Student: A phenylalanine sits on a strand of our target, a glutaredoxin domain-containing protein from Tinduovirus TIN3. How does a nanobody approach it?

Target: MKITVFTLPDCAPCSQVKADLNTLGLEFEEVPARENRERWESVVARFPSDRKTGLPCTLIEDGDRTNFIVGWYTGYKDAVKRMTNGE

Starting nanobody: QVQLVESGGGSVQPGESLRLSCQASGRGSNFDEMAWYRQAPGKQRELVARISRGGDTKYGDSAWGRFTISRDNTRNTVYLQMTSLNVEDTAVYYCNGVNPDPRHKEILNGYWGRGTQVTVSS

Backbone model:
């Protein structure tokens, strides 16, 4: 299982994402989107064409399954816990 | 348990055509978006083509004008018709499906197939 967080500088929601992942004891790769444009665009291309994308974006990869969480919200930590504990 | 199973890969000569198929099955496999990606040795996986449930398409730069994506929602299958193949098209081609989580609006669920090899050589 691999967790990647695409981030921006000076980004309060990005700080919340990282804090929640640290509280869960989960390792992740932080990828600043501006310095990694091709990698970020490859993720954006996987979204449905009628869906807005945004940063931060959490990518959770486990075998052939990939989940994306757009942004940060109050339920973020619970959603990650569900995805990493048997979903 | 969602499964995506690709078929139709093989070896061909430059200028020939191939048709790839990917059948989705399992609960949650009615995808909003289905796509073909490919990965050549030493390269990153790149978009070839994608198609929405309603039939809207987008093509990657390498596929534009030569490849056609289509889907049959009654068979839960996506196709890639490849024409005018050249050696640079040699890669493993992967099927991908993505849809919104039914319970959580911030979440997208994505799935990959195991891939099918396409080899173009003279």
């Amino acid at each position: 299982m691999k967790i990647t967080v695409f981030t921006l500088p000076d980004c309060a929601p990005c700080s919340q994402v990282k804090a929640d992942l640290n509280t869960l004891g989960l390792e992740f790769e932080e990828v600043p989107a501006r310095e990694n444009r091709e990698r970020w665009e490859s993720v954006v291309a996987r979204f449905p064409s009628d869906r807005k994308t945004g940063l931060p974006c959490t990518l959770i990869e486990d075998g052939d399954r990939t989940n994306f969480i757009v942004g940060w919200y109050t339920g973020y930590k619970d959603a990650v816990k569900r995805m990493t504990n048997g979903e | 348990q969602v499964q995506l199973v690709e078929s139709g890969g093989g070896s061909v000569q430059p200028g020939e055509s191939l048709r790839l198929s990917c059948q989705a099955s399992g609960r949650g496999s009615n995808f909003d978006e289905m796509a073909w990606y490919r990965q050549a040795p030493g390269k990153q996986r790149e978009l070839v083509a994608r198609i929405s449930r309603g039939g809207d398409t987008k093509y990657g730069d390498s596929a534009w004008g030569r490849f056609t994506i289509s889907r049959d929602n009654t068979r839960n299958t996506v196709y890639l018709q490849m024409t005018s193949l050249n050696v640079e098209d040699t890669a493993v081609y992967y099927c991908n499906g993505v849809n919104p989580d039914p319970r959580h609006k911030e979440i997208l669920n994505g799935y990959w197939g195991r891939g099918t090899q396409v080899t173009v050589s003279s």

Tutor: The nanobody's CDR3 loop pairs backbone to backbone with that strand, at the target's Asp64, Thr66, Phe68 and Val70. Other binder residues meet a neighbouring helix and loop, from Ala45 to Arg51. Numbering is sequential along each chain, without an antibody scheme. Every structure and outcome here comes from computation, not measurement. Each variant is compared with the incumbent, the best design so far.

Student: What does R50W do in CDR2?

Tutor: Predicted affinity falls sharply. The binder's Arg50 donates hydrogen bonds to the backbone of the target's Ala45 and Phe47. With tryptophan, no reliable binding arrangement emerges. A rigid ring probably cannot reach those carbonyls as the long, flexible arginine does.

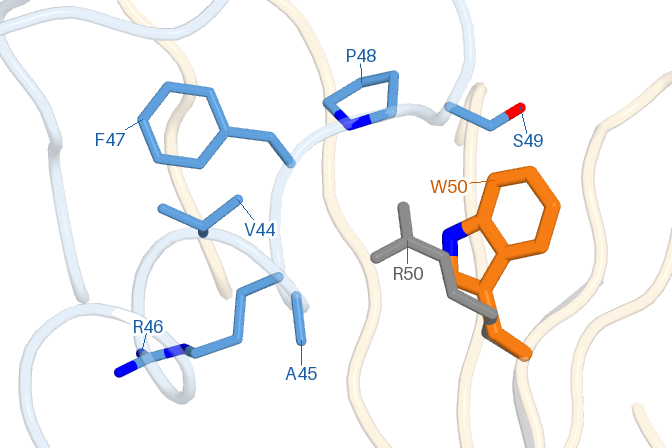
R50W is overlaid on the earlier pose near the target's Ala45 and Phe47, with the old side chain gray, the new one orange and target residues blue. These views use one predicted model apiece and draw its polar contacts as dashes; the text follows the consensus of the predictions, so the two can differ.

Student: And L108E, in CDR3?

Tutor: It is predicted to diminish binding greatly. The binder's Leu108 rests against the target's Phe47, Pro48, Arg51 and Phe68, while the glutamate variant cannot be placed with confidence. Burying a charge in this largely nonpolar patch is likely costly, even with an arginine nearby.

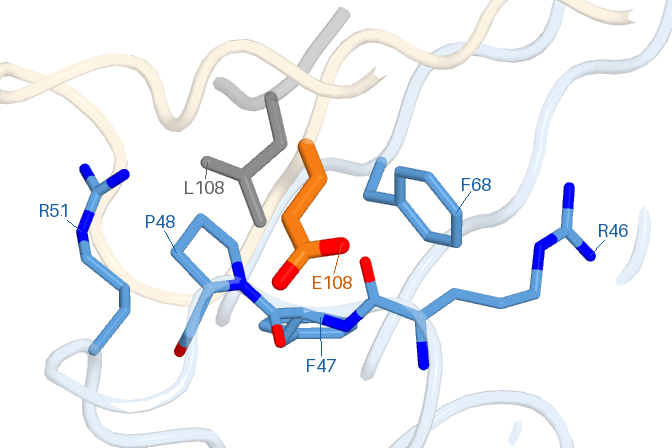
L108E is overlaid on the earlier pose beside the target's Phe47, Pro48, Arg51 and Phe68.

Student: What about L108F?

Tutor: Predicted affinity rises, making this the incumbent. Phenylalanine keeps the packing against the target's Phe47, Pro48 and Phe68 and the backbone bond to Phe68, and trades Arg51 for Val70. The binder's Val98 now touches Phe47, though its Arg50 loses the bond to that residue. A larger, aromatic side chain plausibly fills the patch better.

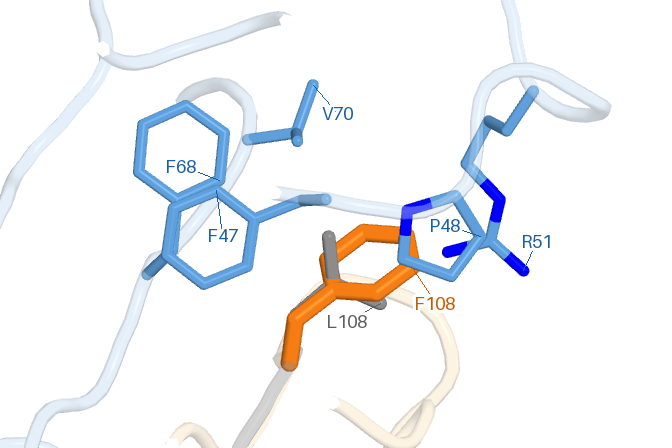
L108F is shown among the target's Phe47, Pro48, Phe68 and Val70.

Student: How does E106G fare, in the same loop?

Tutor: It is predicted to boost binding and is carried forward. The binder's Glu106 lies against the target's Tyr73. Glycine gives that up, keeps the backbone pairing with Val70 and adds a backbone hydrogen bond to Tyr76. The binder's His104 and Ile107 also settle against Tyr76, while its Lys105 loses a bond to Arg51 and its Phe108 leaves Val70. Removing the side chain seems to let the loop approach the helix carrying Tyr76.

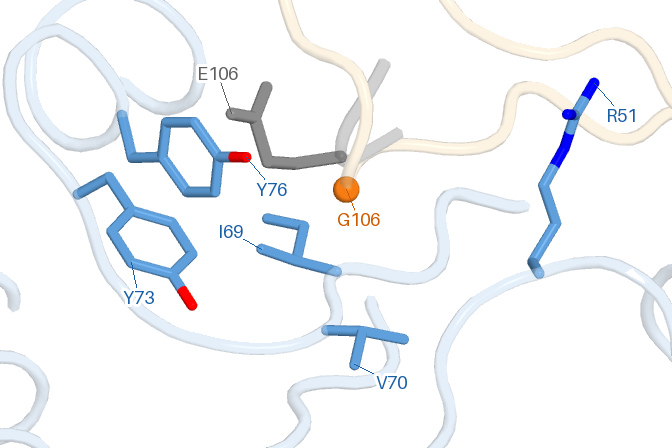
E106G is shown with the target's Val70, Tyr73 and Tyr76.

Student: With glycine in place, what happens with F108L?

Tutor: Predicted affinity falls steeply. Leucine still touches the target's Phe47, Pro48 and Phe68, but the binder shifts, losing the backbone bond to Phe68 and the Tyr76 contacts of its residues 104, 106 and 107. The ring may hold the whole loop in position.

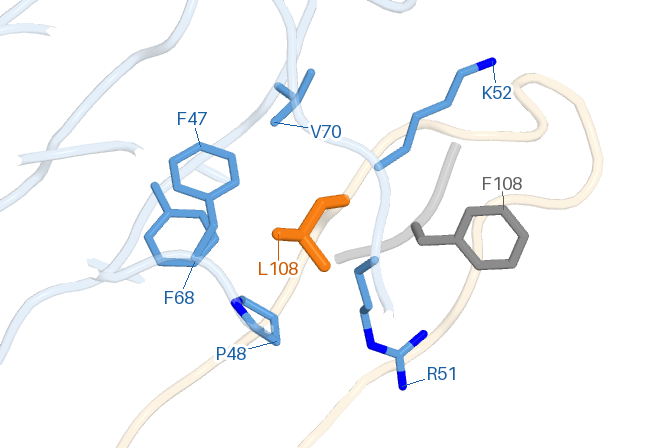
F108L is shown near the target's Phe47, Pro48 and Phe68, with the old binder overlaid on the new pose.

Student: And F108V?

Tutor: This is predicted to diminish binding severely. Valine retains the backbone bond to the target's Phe68 and touches Phe47 and Arg51, but no longer packs against Pro48 or Phe68. It appears too short to span the patch.

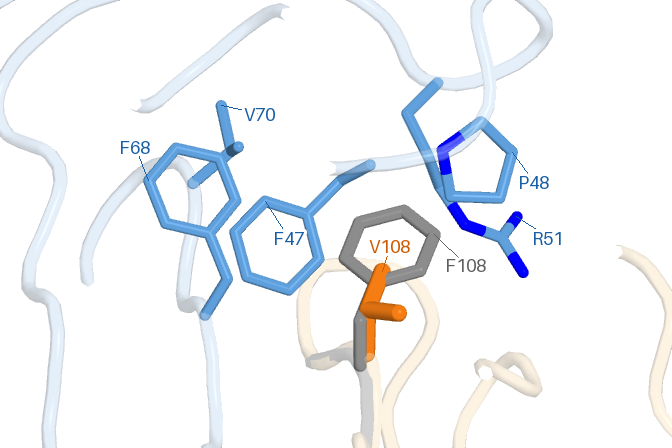
F108V is shown with the target's Phe47, Pro48, Arg51 and Phe68.

Student: What of F108N?

Tutor: Predicted affinity falls a long way, and the model finds no dependable placement. A small polar amide is presumably a poor replacement for a ring nestled against the target's Phe47 and Phe68.

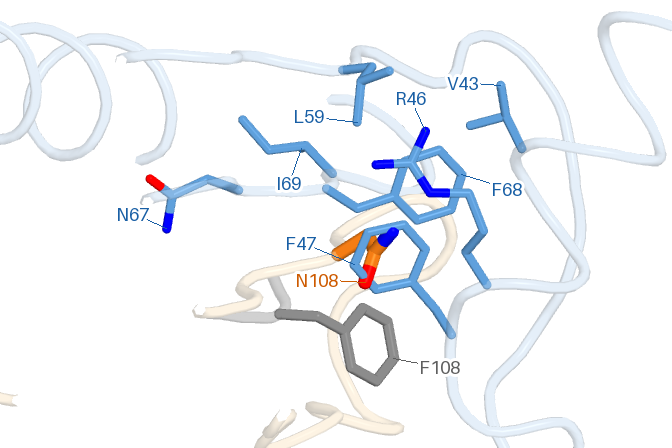
F108N is overlaid on the earlier pose near the target's Phe47 and Phe68.

Student: What does N109T do, next door?

Tutor: Predicted affinity rises, and the variant becomes the incumbent. Like asparagine, threonine hydrogen-bonds to the target's Asn67. The backbone of the binder's Phe108 now bonds to Asn67 too, while the side chain of its Trp112 stops packing against Asp64. Threonine's branched shape favours an extended backbone, which may steady the strand pairing.

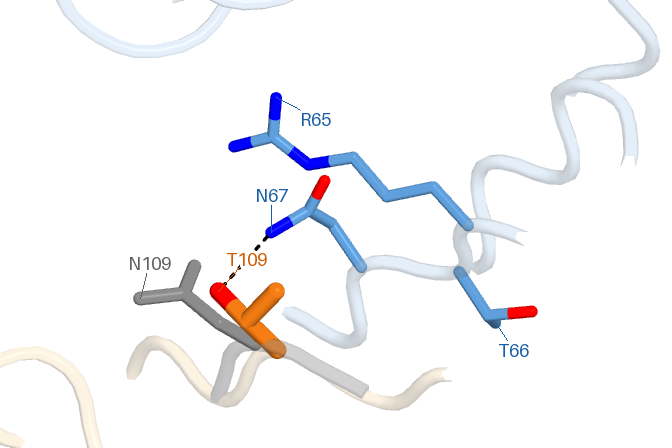
N109T is shown beside the target's Arg65, Thr66 and Asn67.

Student: And T109D?

Tutor: Aspartate is predicted to diminish binding heavily, leaving no trustworthy pose. Asparagine and threonine can both donate a side-chain hydrogen bond to the target's Asn67, whereas charged aspartate can only accept. That, or its poor fit to strands, could explain the loss.

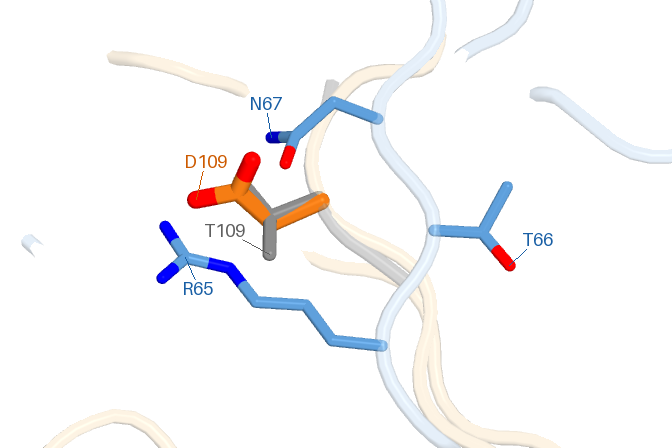
T109D is overlaid on the earlier pose beside the target's Arg65, Thr66 and Asn67.

Student: How about R50Y in CDR2 together with I107L in CDR3?

Tutor: For this pair, predicted affinity falls sharply. The binder's Tyr50 leans on the target's Pro48 but lacks arginine's bond to the Ala45 backbone. Leu107 keeps the target's Ile69 and Met83 but loses Tyr76. The binder's Phe108 also parts from Phe47, and new bonds from its framework Tyr37 to the Ala45 and Arg46 backbone do not compensate. Either substitution, or both, could be responsible.

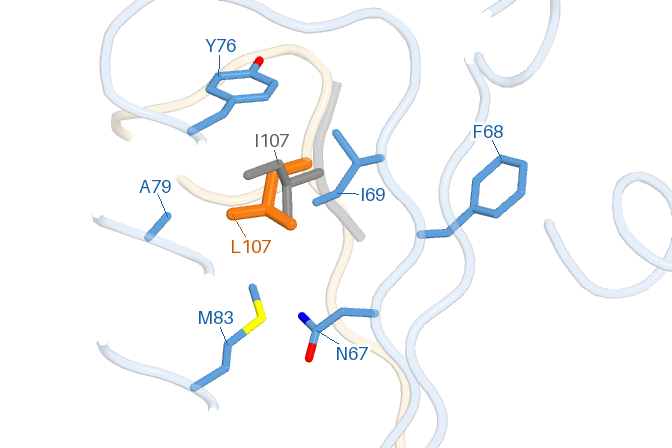
I107L is shown with the target's Ile69, Tyr76 and Met83.

Student: What about E33H in CDR1 with K105R in CDR3?

Tutor: Together they are predicted to boost binding, and both join the incumbent. The binder's His33 packs against the target's Pro48, just as glutamate does. Lys105 only grazes the target's Tyr76, whereas Arg105 lies against its Arg51. Arginines can stack their flat ends despite their like charges, which might help, but neither substitution can be credited alone.

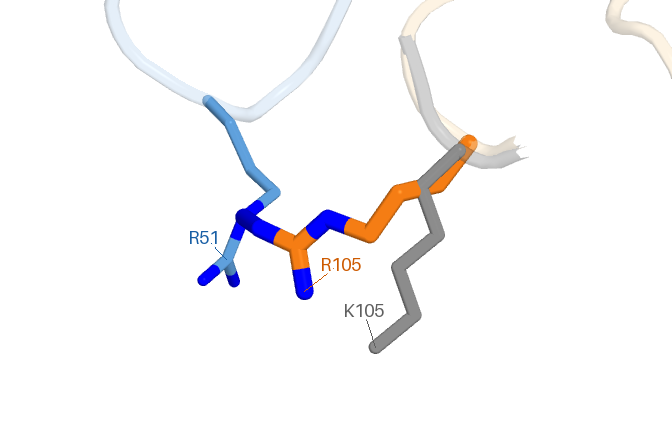
K105R is shown beside the target's Arg51.

Student: And Y111R, near the end of CDR3?

Tutor: Predicted affinity holds about level, so the incumbent stays. Both side chains rest on the target's Arg65, though arginine brings a like charge close. The binder's Trp112 regains its packing on Asp64, while its Phe108 loses the bond to Asn67. These changes may cancel.

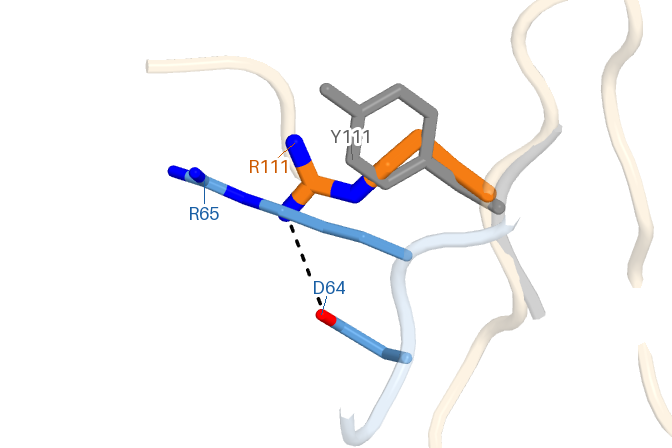
Y111R is shown with the target's Asp64 and Arg65.

Student: What does N96K do at the base of CDR3?

Tutor: It is predicted to diminish binding. The binder's Asn96 only brushes the target's Arg46, while lysine hydrogen-bonds to that residue's backbone. The added bond does not explain the loss; confining a positive charge near an arginine may cost more than it returns.

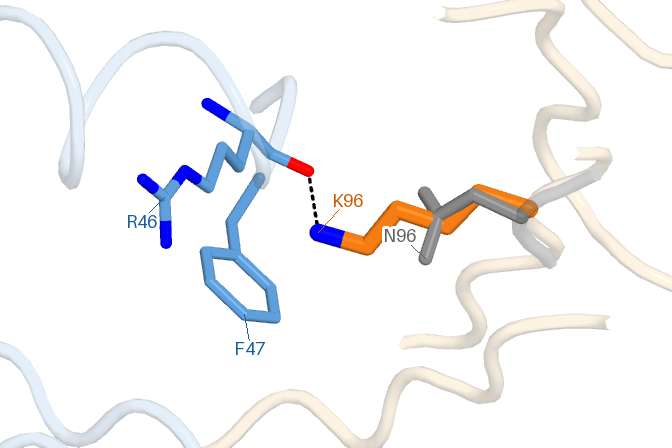
N96K is shown beside the target's Arg46 and Phe47.

Student: And G110K?

Tutor: Predicted affinity falls drastically. The binder's Gly110 hydrogen-bonds through its backbone to the target's Thr66, and with lysine the complex has no convincing arrangement. There is probably little room for a long side chain where the chains run so close.

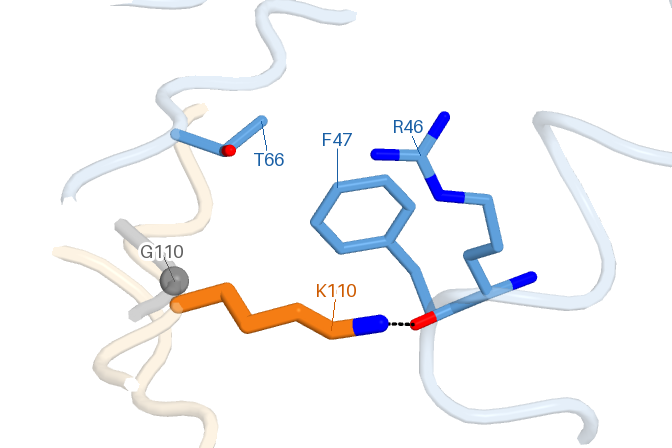
G110K is overlaid on the earlier pose near the target's Arg46, Phe47 and Thr66.

Student: What happens when N96G accompanies R105P?

Tutor: The combination is predicted to diminish binding. The binder's Gly96 makes no lasting contact, and Pro105 only skims the target's Arg51 and Tyr76, giving up arginine's packing. The binder's Gly110 loses a bond to Thr66, although its Tyr37 gains one to the Arg46 backbone and its Val98 and Phe108 reach Pro48. The substitutions' effects cannot be separated.

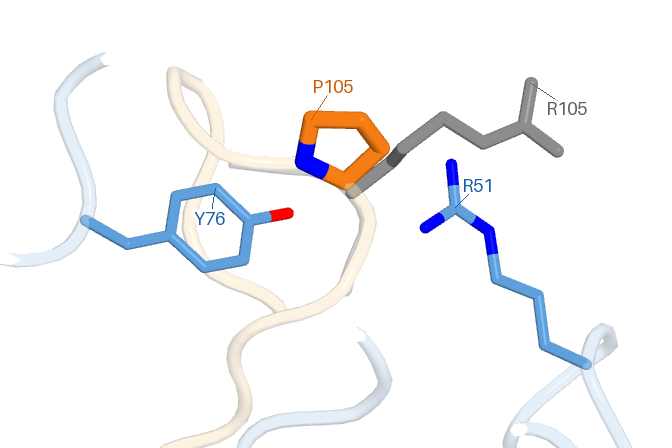
R105P is shown with the target's Arg51 and Tyr76.

Student: And H104Y with R105P?

Tutor: Predicted affinity is essentially unchanged, and the incumbent remains. The binder's His104 touches the target's Tyr76; tyrosine adds Gly75 and Ala79 and hydrogen-bonds to Arg82. Pro105 here packs against Arg51. The tyrosine may offset a cost of proline, or both may be neutral.

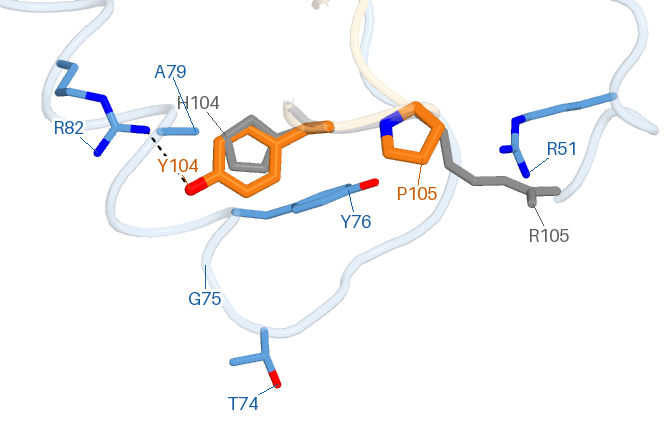
H104Y and R105P are shown with the target's Arg51, Gly75, Tyr76, Ala79 and Arg82.

Student: How do R103P and F108Y fare in CDR3?

Tutor: Predicted affinity falls markedly. The binder's residue 103 has no persistent target contact as arginine or proline. Tyr108 keeps phenylalanine's contacts, including the target's Phe47, Ser49 and Phe68, and adds Pro48. The contacts do not account for the result: proline may distort the loop, or the hydroxyl may be awkward to bury.

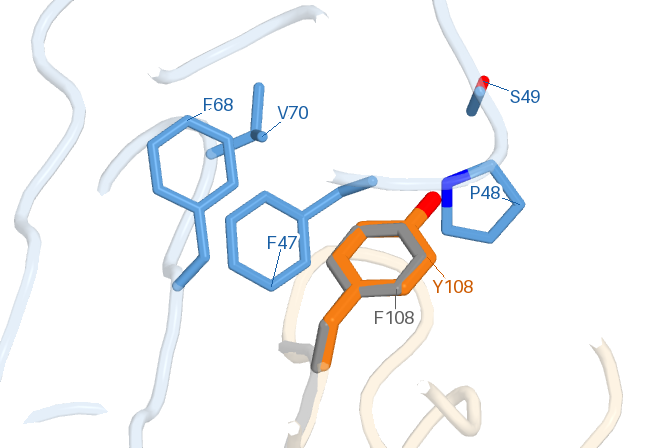
F108Y is shown among the target's Phe47, Pro48, Ser49 and Phe68.

Student: Which design comes out best overall?

Tutor: The one carrying E33H, K105R, E106G, L108F and N109T. Its predicted affinity is far above that of the start, and its interface is modelled with confidence.

Final nanobody: QVQLVESGGGSVQPGESLRLSCQASGRGSNFDHMAWYRQAPGKQRELVARISRGGDTKYGDSAWGRFTISRDNTRNTVYLQMTSLNVEDTAVYYCNGVNPDPRHRGIFTGYWGRGTQVTVSS

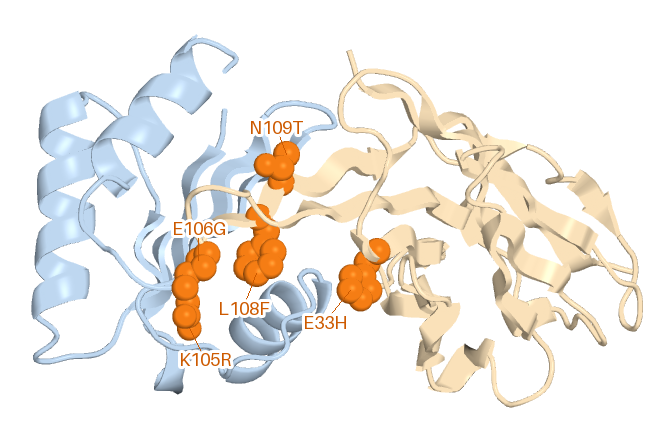
The final complex is shown with the target pale blue, the binder pale orange and the side chains that differ from the start as orange spheres.

Student: So what does this target want from a binder?

Tutor: The predictions favor a CDR3 that pairs with the target's backbone from Asp64 to Val70, anchored by phenylalanine at binder position 108 against the target's Phe47 and Phe68. Smaller, polar or charged side chains do worse there. Around that anchor, they favor glycine at 106 for approaching the target's Tyr76, threonine at 109 for bonding to Asn67, and glycine at 110 beside Thr66.

The best design also keeps Ile107 against the target's Ile69, Tyr76 and Met83, and Arg50 reaching the Ala45 backbone. His33 and Arg105 are favored as a pair, while position 111 accepts tyrosine or arginine. The predictions argue against rings at 50, acids at 108 or 109, and lysine at 96 or 110, and they show that an extra contact alone need not improve a design.